The starting design is a 68-residue helical minibinder that lays its first two helices against a helical stretch of its target, a nucleoside triphosphate pyrophosphohydrolase from an unclassified Caudoviricetes phage.

Target sequence: MNRESKLIQIANYYGKEPQLRQTQEELAELILAISKTVRNDLHFQENFVEEVADVEIMLEQLKLFMTDSELNHLEFIKEAKIARQLERIEREKARKISQYEIEKFWGEK

Starting design: PDIRLIERLEDGIERALSRARHARRVLGDPELWDRYMAQVARGVPLLLAAHAGEADYPASEAFLREVA

Here is the predicted structure of the unmutated complex.
Amino acid sequence: MNRESKLIQIANYYGKEPQLRQTQEELAELILAISKTVRNDLHFQENFVEEVADVEIMLEQLKLFMTDSELNHLEFIKEAKIARQLERIEREKARKISQYEIEKFWGEK
Amino acid sequence: PDIRLIERLEDGIERALSRARHARRVLGDPELWDRYMAQVARGVPLLLAAHAGEADYPASEAFLREVA
Repeated sequence: MNRESKLIQIANYYGKEPQLRQTQEELAELILAISKTVRNDLHFQENFVEEVADVEIMLEQLKLFMTDSELNHLEFIKEAKIARQLERIEREKARKISQYEIEKFWGEK
Repeated sequence: PDIRLIERLEDGIERALSRARHARRVLGDPELWDRYMAQVARGVPLLLAAHAGEADYPASEAFLREVA
């Protein structure tokens, strides 16, 4: 049995609503794991990899609840958001350069 | 940032989460699950604010008392 079939079997056994509730729990666990990482010099702490795996499994199951149209739209949105973030980074670099030149010229800040 | 407060908030959120998980897995009680997850939802912004150096101490202490 491949992974997709295994995940479908699990989701069918519990039902969609329990799996959505479990997804919320795993997301909160990952928030806690990230909090521990941030306060420990960005070193991954105990259970970090486990919490990432838990969330990845739940996201795979959520995608199985989607139609082909929703999955195509998901991929489009992901690509658009990545491109927008790269564009935002370029604008932020230009703003910092301009701010540095203003501060250098005026002696302020 | 206030590391001690962050640790206390982490522990409080984890307690509420453990109770929510128990409500779902063992008790089969979605209304109880909703109540504990509402506590988790209140705790998360407090944790994030503490990381940002913008801790809300009155709200954090109230939350920690609630989830004790």

Every structure here is predicted, and each binding verdict comes from rating the modelled interface rather than from measurement.

On binder helix 1, E10 reaches target S35 and R39, I13 and L17 cover the nonpolar patch around target A28 and L32, and R21 and R24 face the target's glutamates. Helix 2 runs alongside, from binder W33 to H51. Each mutant is made from, and compared with, the best design so far, called the parent.

## Mutant 1

Binder E7 forms a salt bridge with target R39, and binder M37 rests on target Q24. What does E7L/M37L do?

Result: The mutant is expected to be a weaker binder. Both leucines touch the same partners as before, and binder R24 gains contact with target R21. The lost salt bridge may matter, but so may the change at position 37.

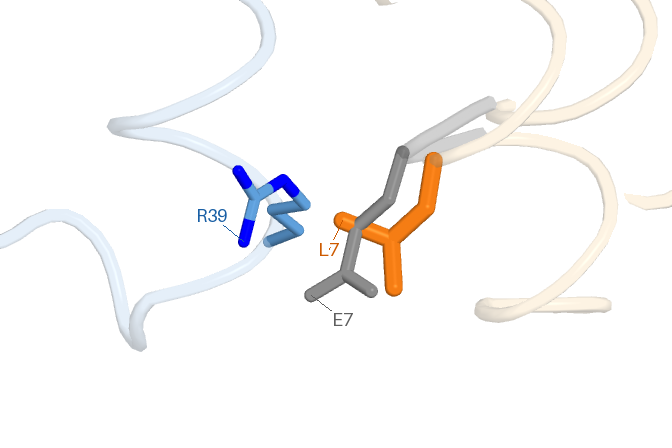
E7L beside target R39, with the old side chain gray, the new one orange and the target blue. In every panel, a dashed line is a polar contact in that particular model; a bond that most other predictions lack is treated as absent in the text.

## Mutant 2

Binder E10 hydrogen-bonds to target S35 and pairs with R39, while binder R24 pairs with target E25. Binder P30 grazes target R21, and M37 meets target Q24. How does E10R/R24L/P30A/M37Q fare?

Result: A much weaker binder is expected, and no reliable pose emerges. Both salt bridges are given up, and an arginine at position 10 could repel target R39.

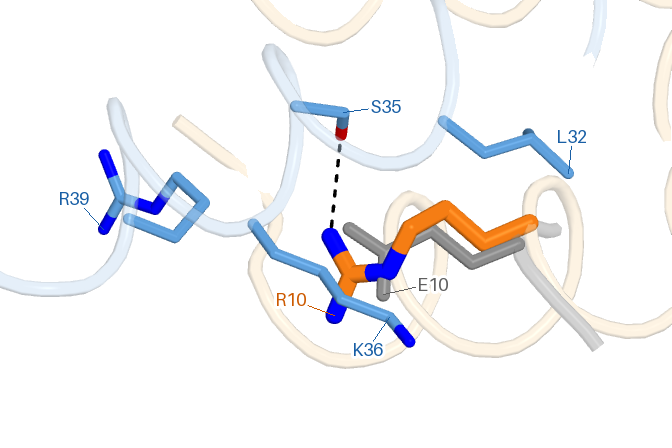
E10R with target L32, S35, K36 and R39.

## Mutant 3

Binder E10 lies against target L32, S35 and R39, and binder V44 against target I31. What follows from E10G/V44M?

Result: This is expected to be a much weaker binder, with uncertain placement. Glycine removes the carboxylate and tends to loosen helices, though the longer methionine could also contribute.

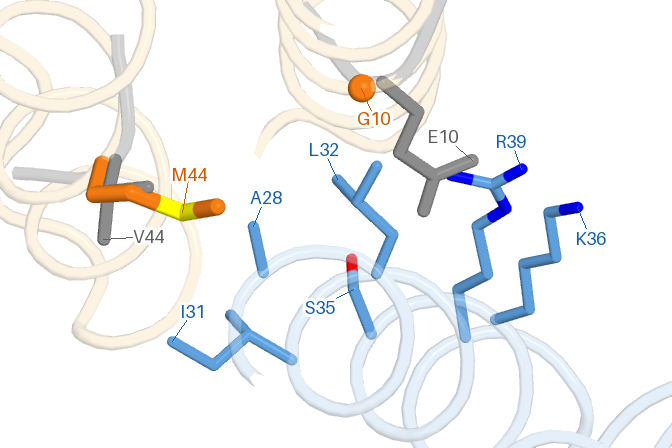
E10G/V44M with target I31, L32, S35 and R39.

## Mutant 4

Binder E10 and R24 pair with target R39 and E25, respectively. Binder E14 touches target L32 near E29, and binder L17 covers target E25, A28 and E29. What about E10Y/E14V/L17M/R24H?

Result: The prediction is a much weaker binder with no dependable pose. Any relief of repulsion from target E29 is probably outweighed by losing the salt bridges.

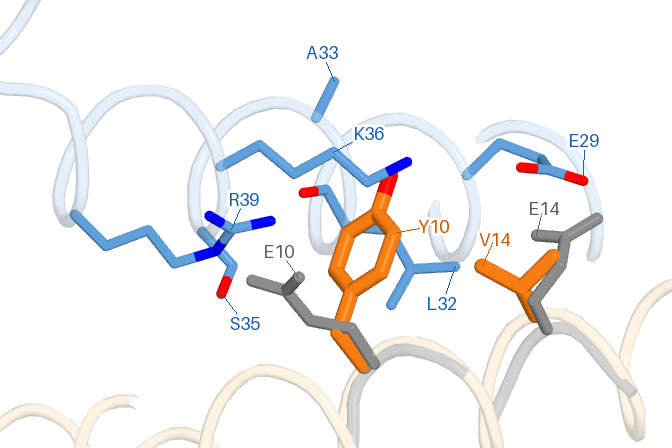
E10Y/E14V laid onto the parent's pose, near target E29, L32, S35 and R39.

## Mutant 5

Binder E14 sits by target E29 and L32, one helical turn from binder L17, which lies over target A28. How does E14M/L17W compare?

Result: It is expected to be a much weaker binder and cannot be placed with confidence. Tryptophan may be too bulky here, although its effect is not isolated.

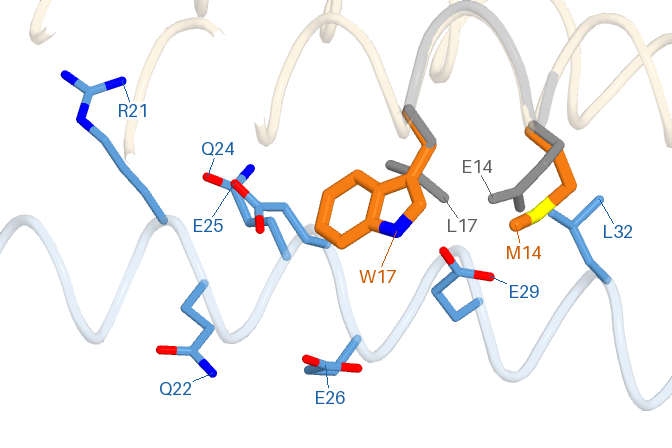
E14M/L17W laid onto the parent's pose, near target E25, E29 and L32.

## Mutant 6

Neither binder L27, in helix 1, nor A62, in helix 3, keeps a consistent contact with the target. What comes of L27E/A62D?

Result: A stronger binder is expected, and both edits enter the parent. The new residues make no lasting target contact either, so the contacts do not explain the gain.

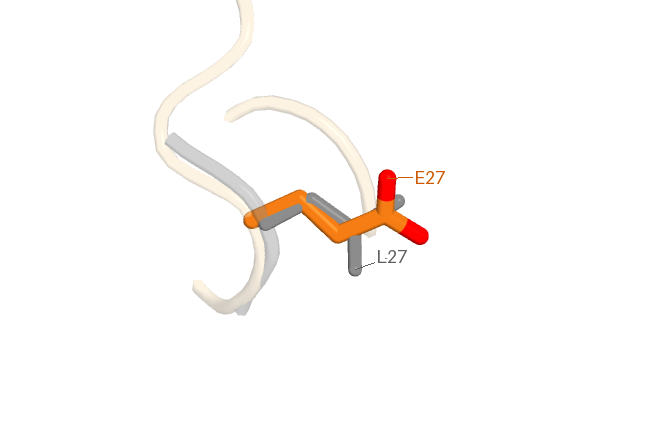
L27E, with no target residue close enough to draw.

## Mutant 7

Binder E10 engages target S35 and R39, which binder I6 only brushes. Binder R21 pairs with target E25 and E29, and binder V40 grazes target A28. What does I6E/E10H/R21I/V40L do?

Result: The mutant is expected to be a much weaker binder, without a trustworthy pose. Removing charge pairs at separate points along helix 1 is a likely cause.

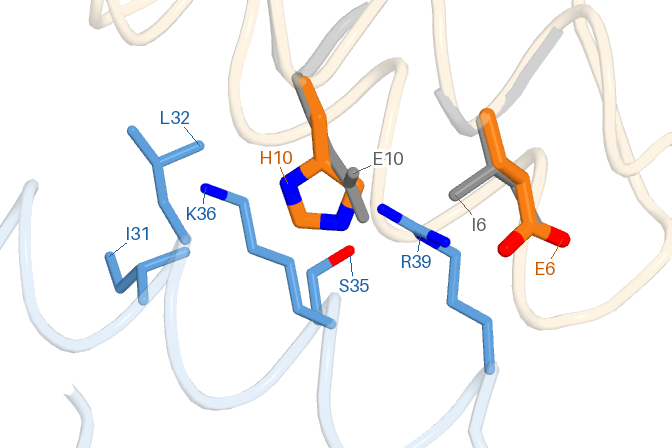
I6E/E10H laid onto the parent's pose, near target L32, S35 and R39.

## Mutant 8

Binder E7 pairs with target R39, and binder L17 covers target E25, A28 and E29. Binder G12 has no regular partner, and P30 skims target R21. How does E7R/G12A/L17I/P30L fare?

Result: This one is expected to be a stronger binder and becomes the parent. I17 sits on target A28, E29 and L32, and L30 settles against target R21. Binder R24 and M37 gain contact with target R21 and E25, respectively, while binder E10 leaves target L32. Better packing and alanine's preference for helices may outweigh placing R7 against the like-charged target R39, but no single edit can be credited.

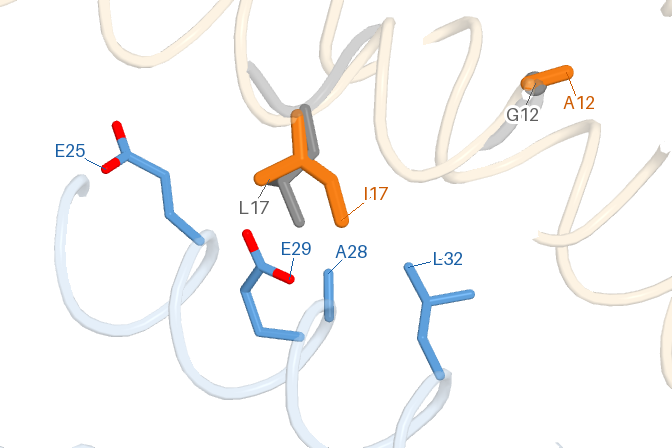
L17I/G12A with target E25, A28, E29 and L32.

## Mutant 9

Binder W33 hydrogen-bonds to target E25 and lies on target R21 and Q24. Binder R7 and L47 touch target R39 and S35, respectively, and binder R25 just reaches target Q22. What follows from R7F/R25K/W33F/L47R?

Result: A much weaker binder is expected, its pose unresolved. Phenylalanine cannot donate tryptophan's hydrogen bond, and R47 may bring positive charge too near the target's basic residues.

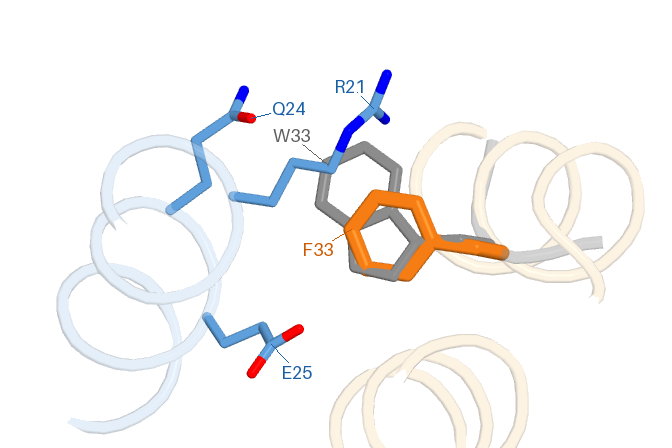
W33F laid onto the parent's pose, near target R21, Q24 and E25.

## Mutant 10

Binder E10 pairs with target R39, and binder R21 with target E25, E26 and E29. Binder I17 covers the patch around target A28, and M37 meets target Q24 and E25. What about E10D/I17M/R21I/M37F?

Result: It is expected to be a much weaker binder, with no clear placement. Aspartate keeps the charge but may fall short of its partners, and isoleucine cannot replace arginine's salt bridges.

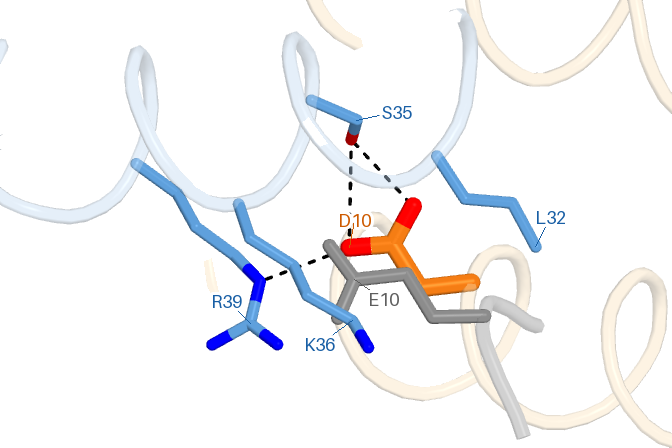
E10D with target L32, S35, K36 and R39.

## Mutant 11

Binder E10 nestles among target S35, K36 and R39, while binder L30 leans on target R21. How does E10K/L30V compare?

Result: The expectation is a much weaker binder, and the pose is unreliable. Lysine probably meets repulsion from target K36 and R39, where glutamate is attracted.

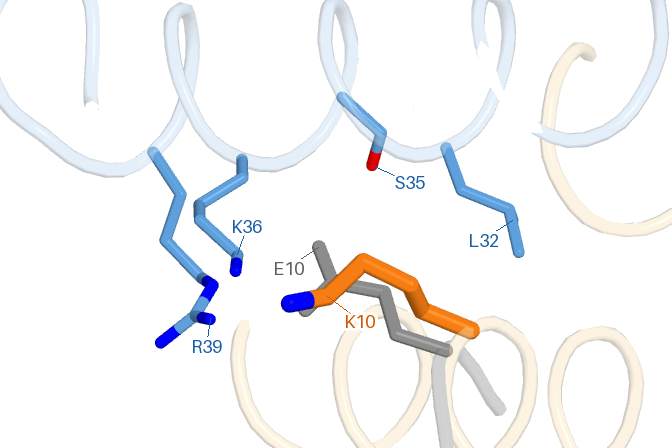
E10K with target L32, S35, K36 and R39.

## Mutant 12

Binder I17 contacts target A28, E29 and L32. Binder R24 lies along target R21 and Q22 and pairs with E25. What does I17Y/R24Q do?

Result: This mutant is expected to be a much weaker binder. Y17 keeps the same neighbours, but Q24 loses the salt bridge and hardly reaches the target. Binder R21 also loses its bridge to target E26, and M37 its contact with target E25. Poorer charge pairing is a plausible cause, perhaps compounded by tyrosine's bulk.

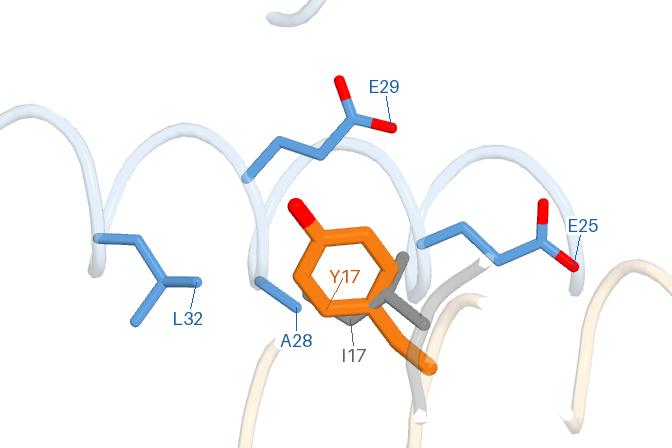
I17Y with target E25, A28, E29 and L32.

## Mutant 13

Binder E10 makes polar contacts with target S35 and R39, and binder M37 touches target Q24 and E25. What comes of E10A/M37V?

Result: A much weaker binder is predicted, with no settled pose. Alanine suits a helix, so any cost at position 10 likely reflects the missing glutamate contacts. Valine at 37 may add to it.

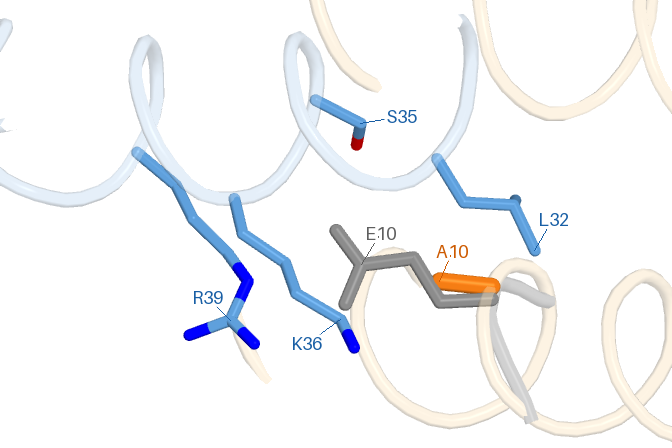
E10A laid onto the parent's pose, near target L32, S35, K36 and R39.

## Mutant 14

Binder R7 and E14 each sit near a like charge, target R39 and E29 respectively, and E14 also touches target L32. How does R7H/E14D fare?

Result: It is expected to be a weaker binder. H7 only grazes target R39, while D14 stays on target L32 and close to E29. The mutant seems to surrender packing without relieving the acidic repulsion.

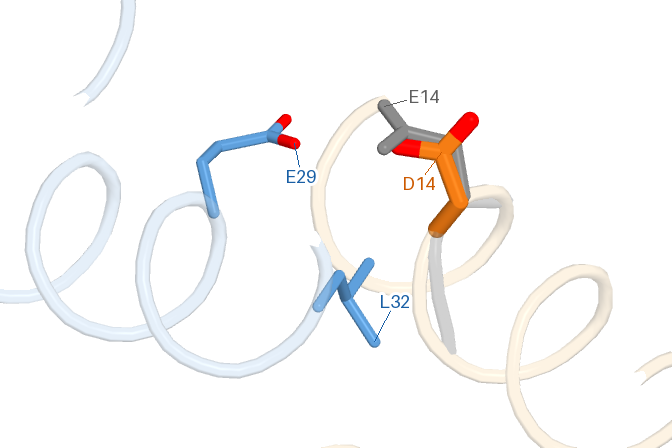
E14D with target E29 and L32.

## Mutant 15

Binder R7 rests against target R39, and binder R21 pairs with target E25, E26 and E29. What follows from R7N/R21V?

Result: A much weaker binder is expected. N7 scarcely meets target R39, and V21 touches target E25 but forms no salt bridges. Binder W33 also loses its hydrogen bond to target E25. New hydrogen bonds from binder R24 and R25 to target Q22 apparently do not compensate.

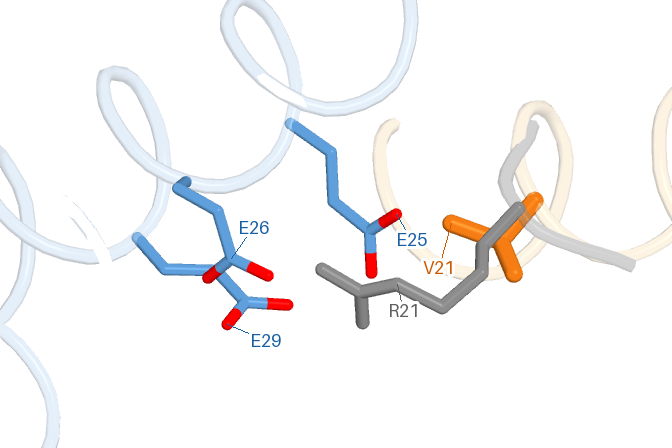
R21V with target E25, E26 and E29.

## Mutant 16

Binder P45 and L48 lie in helix 2, neither in regular contact with the target. What does P45A/L48F do?

Result: The mutant is expected to be a stronger binder, and both edits are kept. F48 reaches target I31, binder E10 regains target L32, and binder M37 loses target E25. The added nonpolar contact may help, as may removing a proline from a helix.

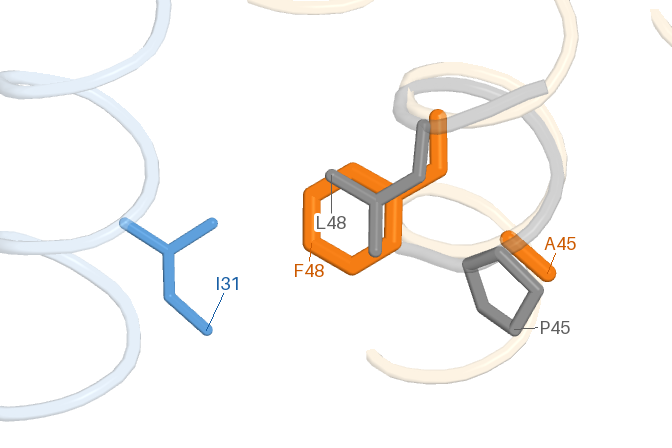
P45A/L48F with target I31.

## The final design

Mutant 16 is the best overall. It carries E7R/G12A/L17I/L27E/P30L/P45A/L48F/A62D, has a confidently modelled interface, and is expected to be a much stronger binder than the starting design.

Final design: PDIRLIRRLEDAIERAISRARHARRVEGDLELWDRYMAQVARGVALLFAAHAGEADYPASEDFLREVA

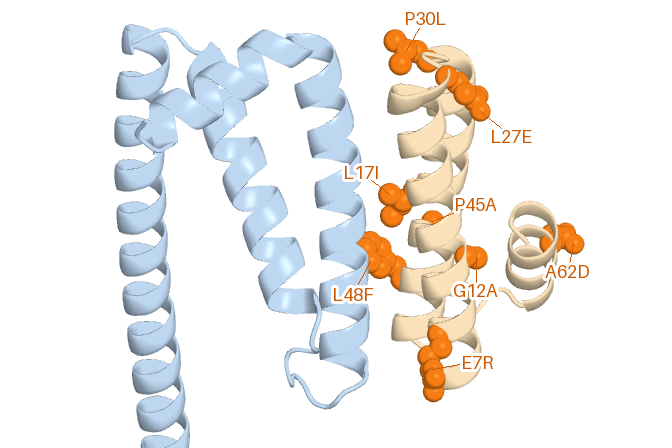
The whole final complex, with the target pale blue, the binder pale orange and side chains that differ from the start as orange spheres.

The predictions favor matched charges on either side of a nonpolar middle. At binder position 10 they favor glutamate, facing target S35, K36 and R39: every mutant replacing it, even with aspartate, is expected to be a much weaker binder. The same holds for the arginines at binder positions 21 and 24, which meet the acidic patch around target E25.

Between these sites, the favored design has a compact, branched isoleucine at 17, over target A28. Along helix 2, it sets L30 and D34 against target R21, W33 against target E25, M37 against target Q24, and V44 and F48 against target I31. It also replaces glycine at 12 and prolines at 30 and 45 with residues better suited to helices.

The predictions argue against neutralizing or reversing the charge at 10, removing the arginines at 21 or 24, placing large aromatics at 17 and, more tentatively, giving up the W33 hydrogen bond. Because every mutant combines edits, each of these preferences remains an inference.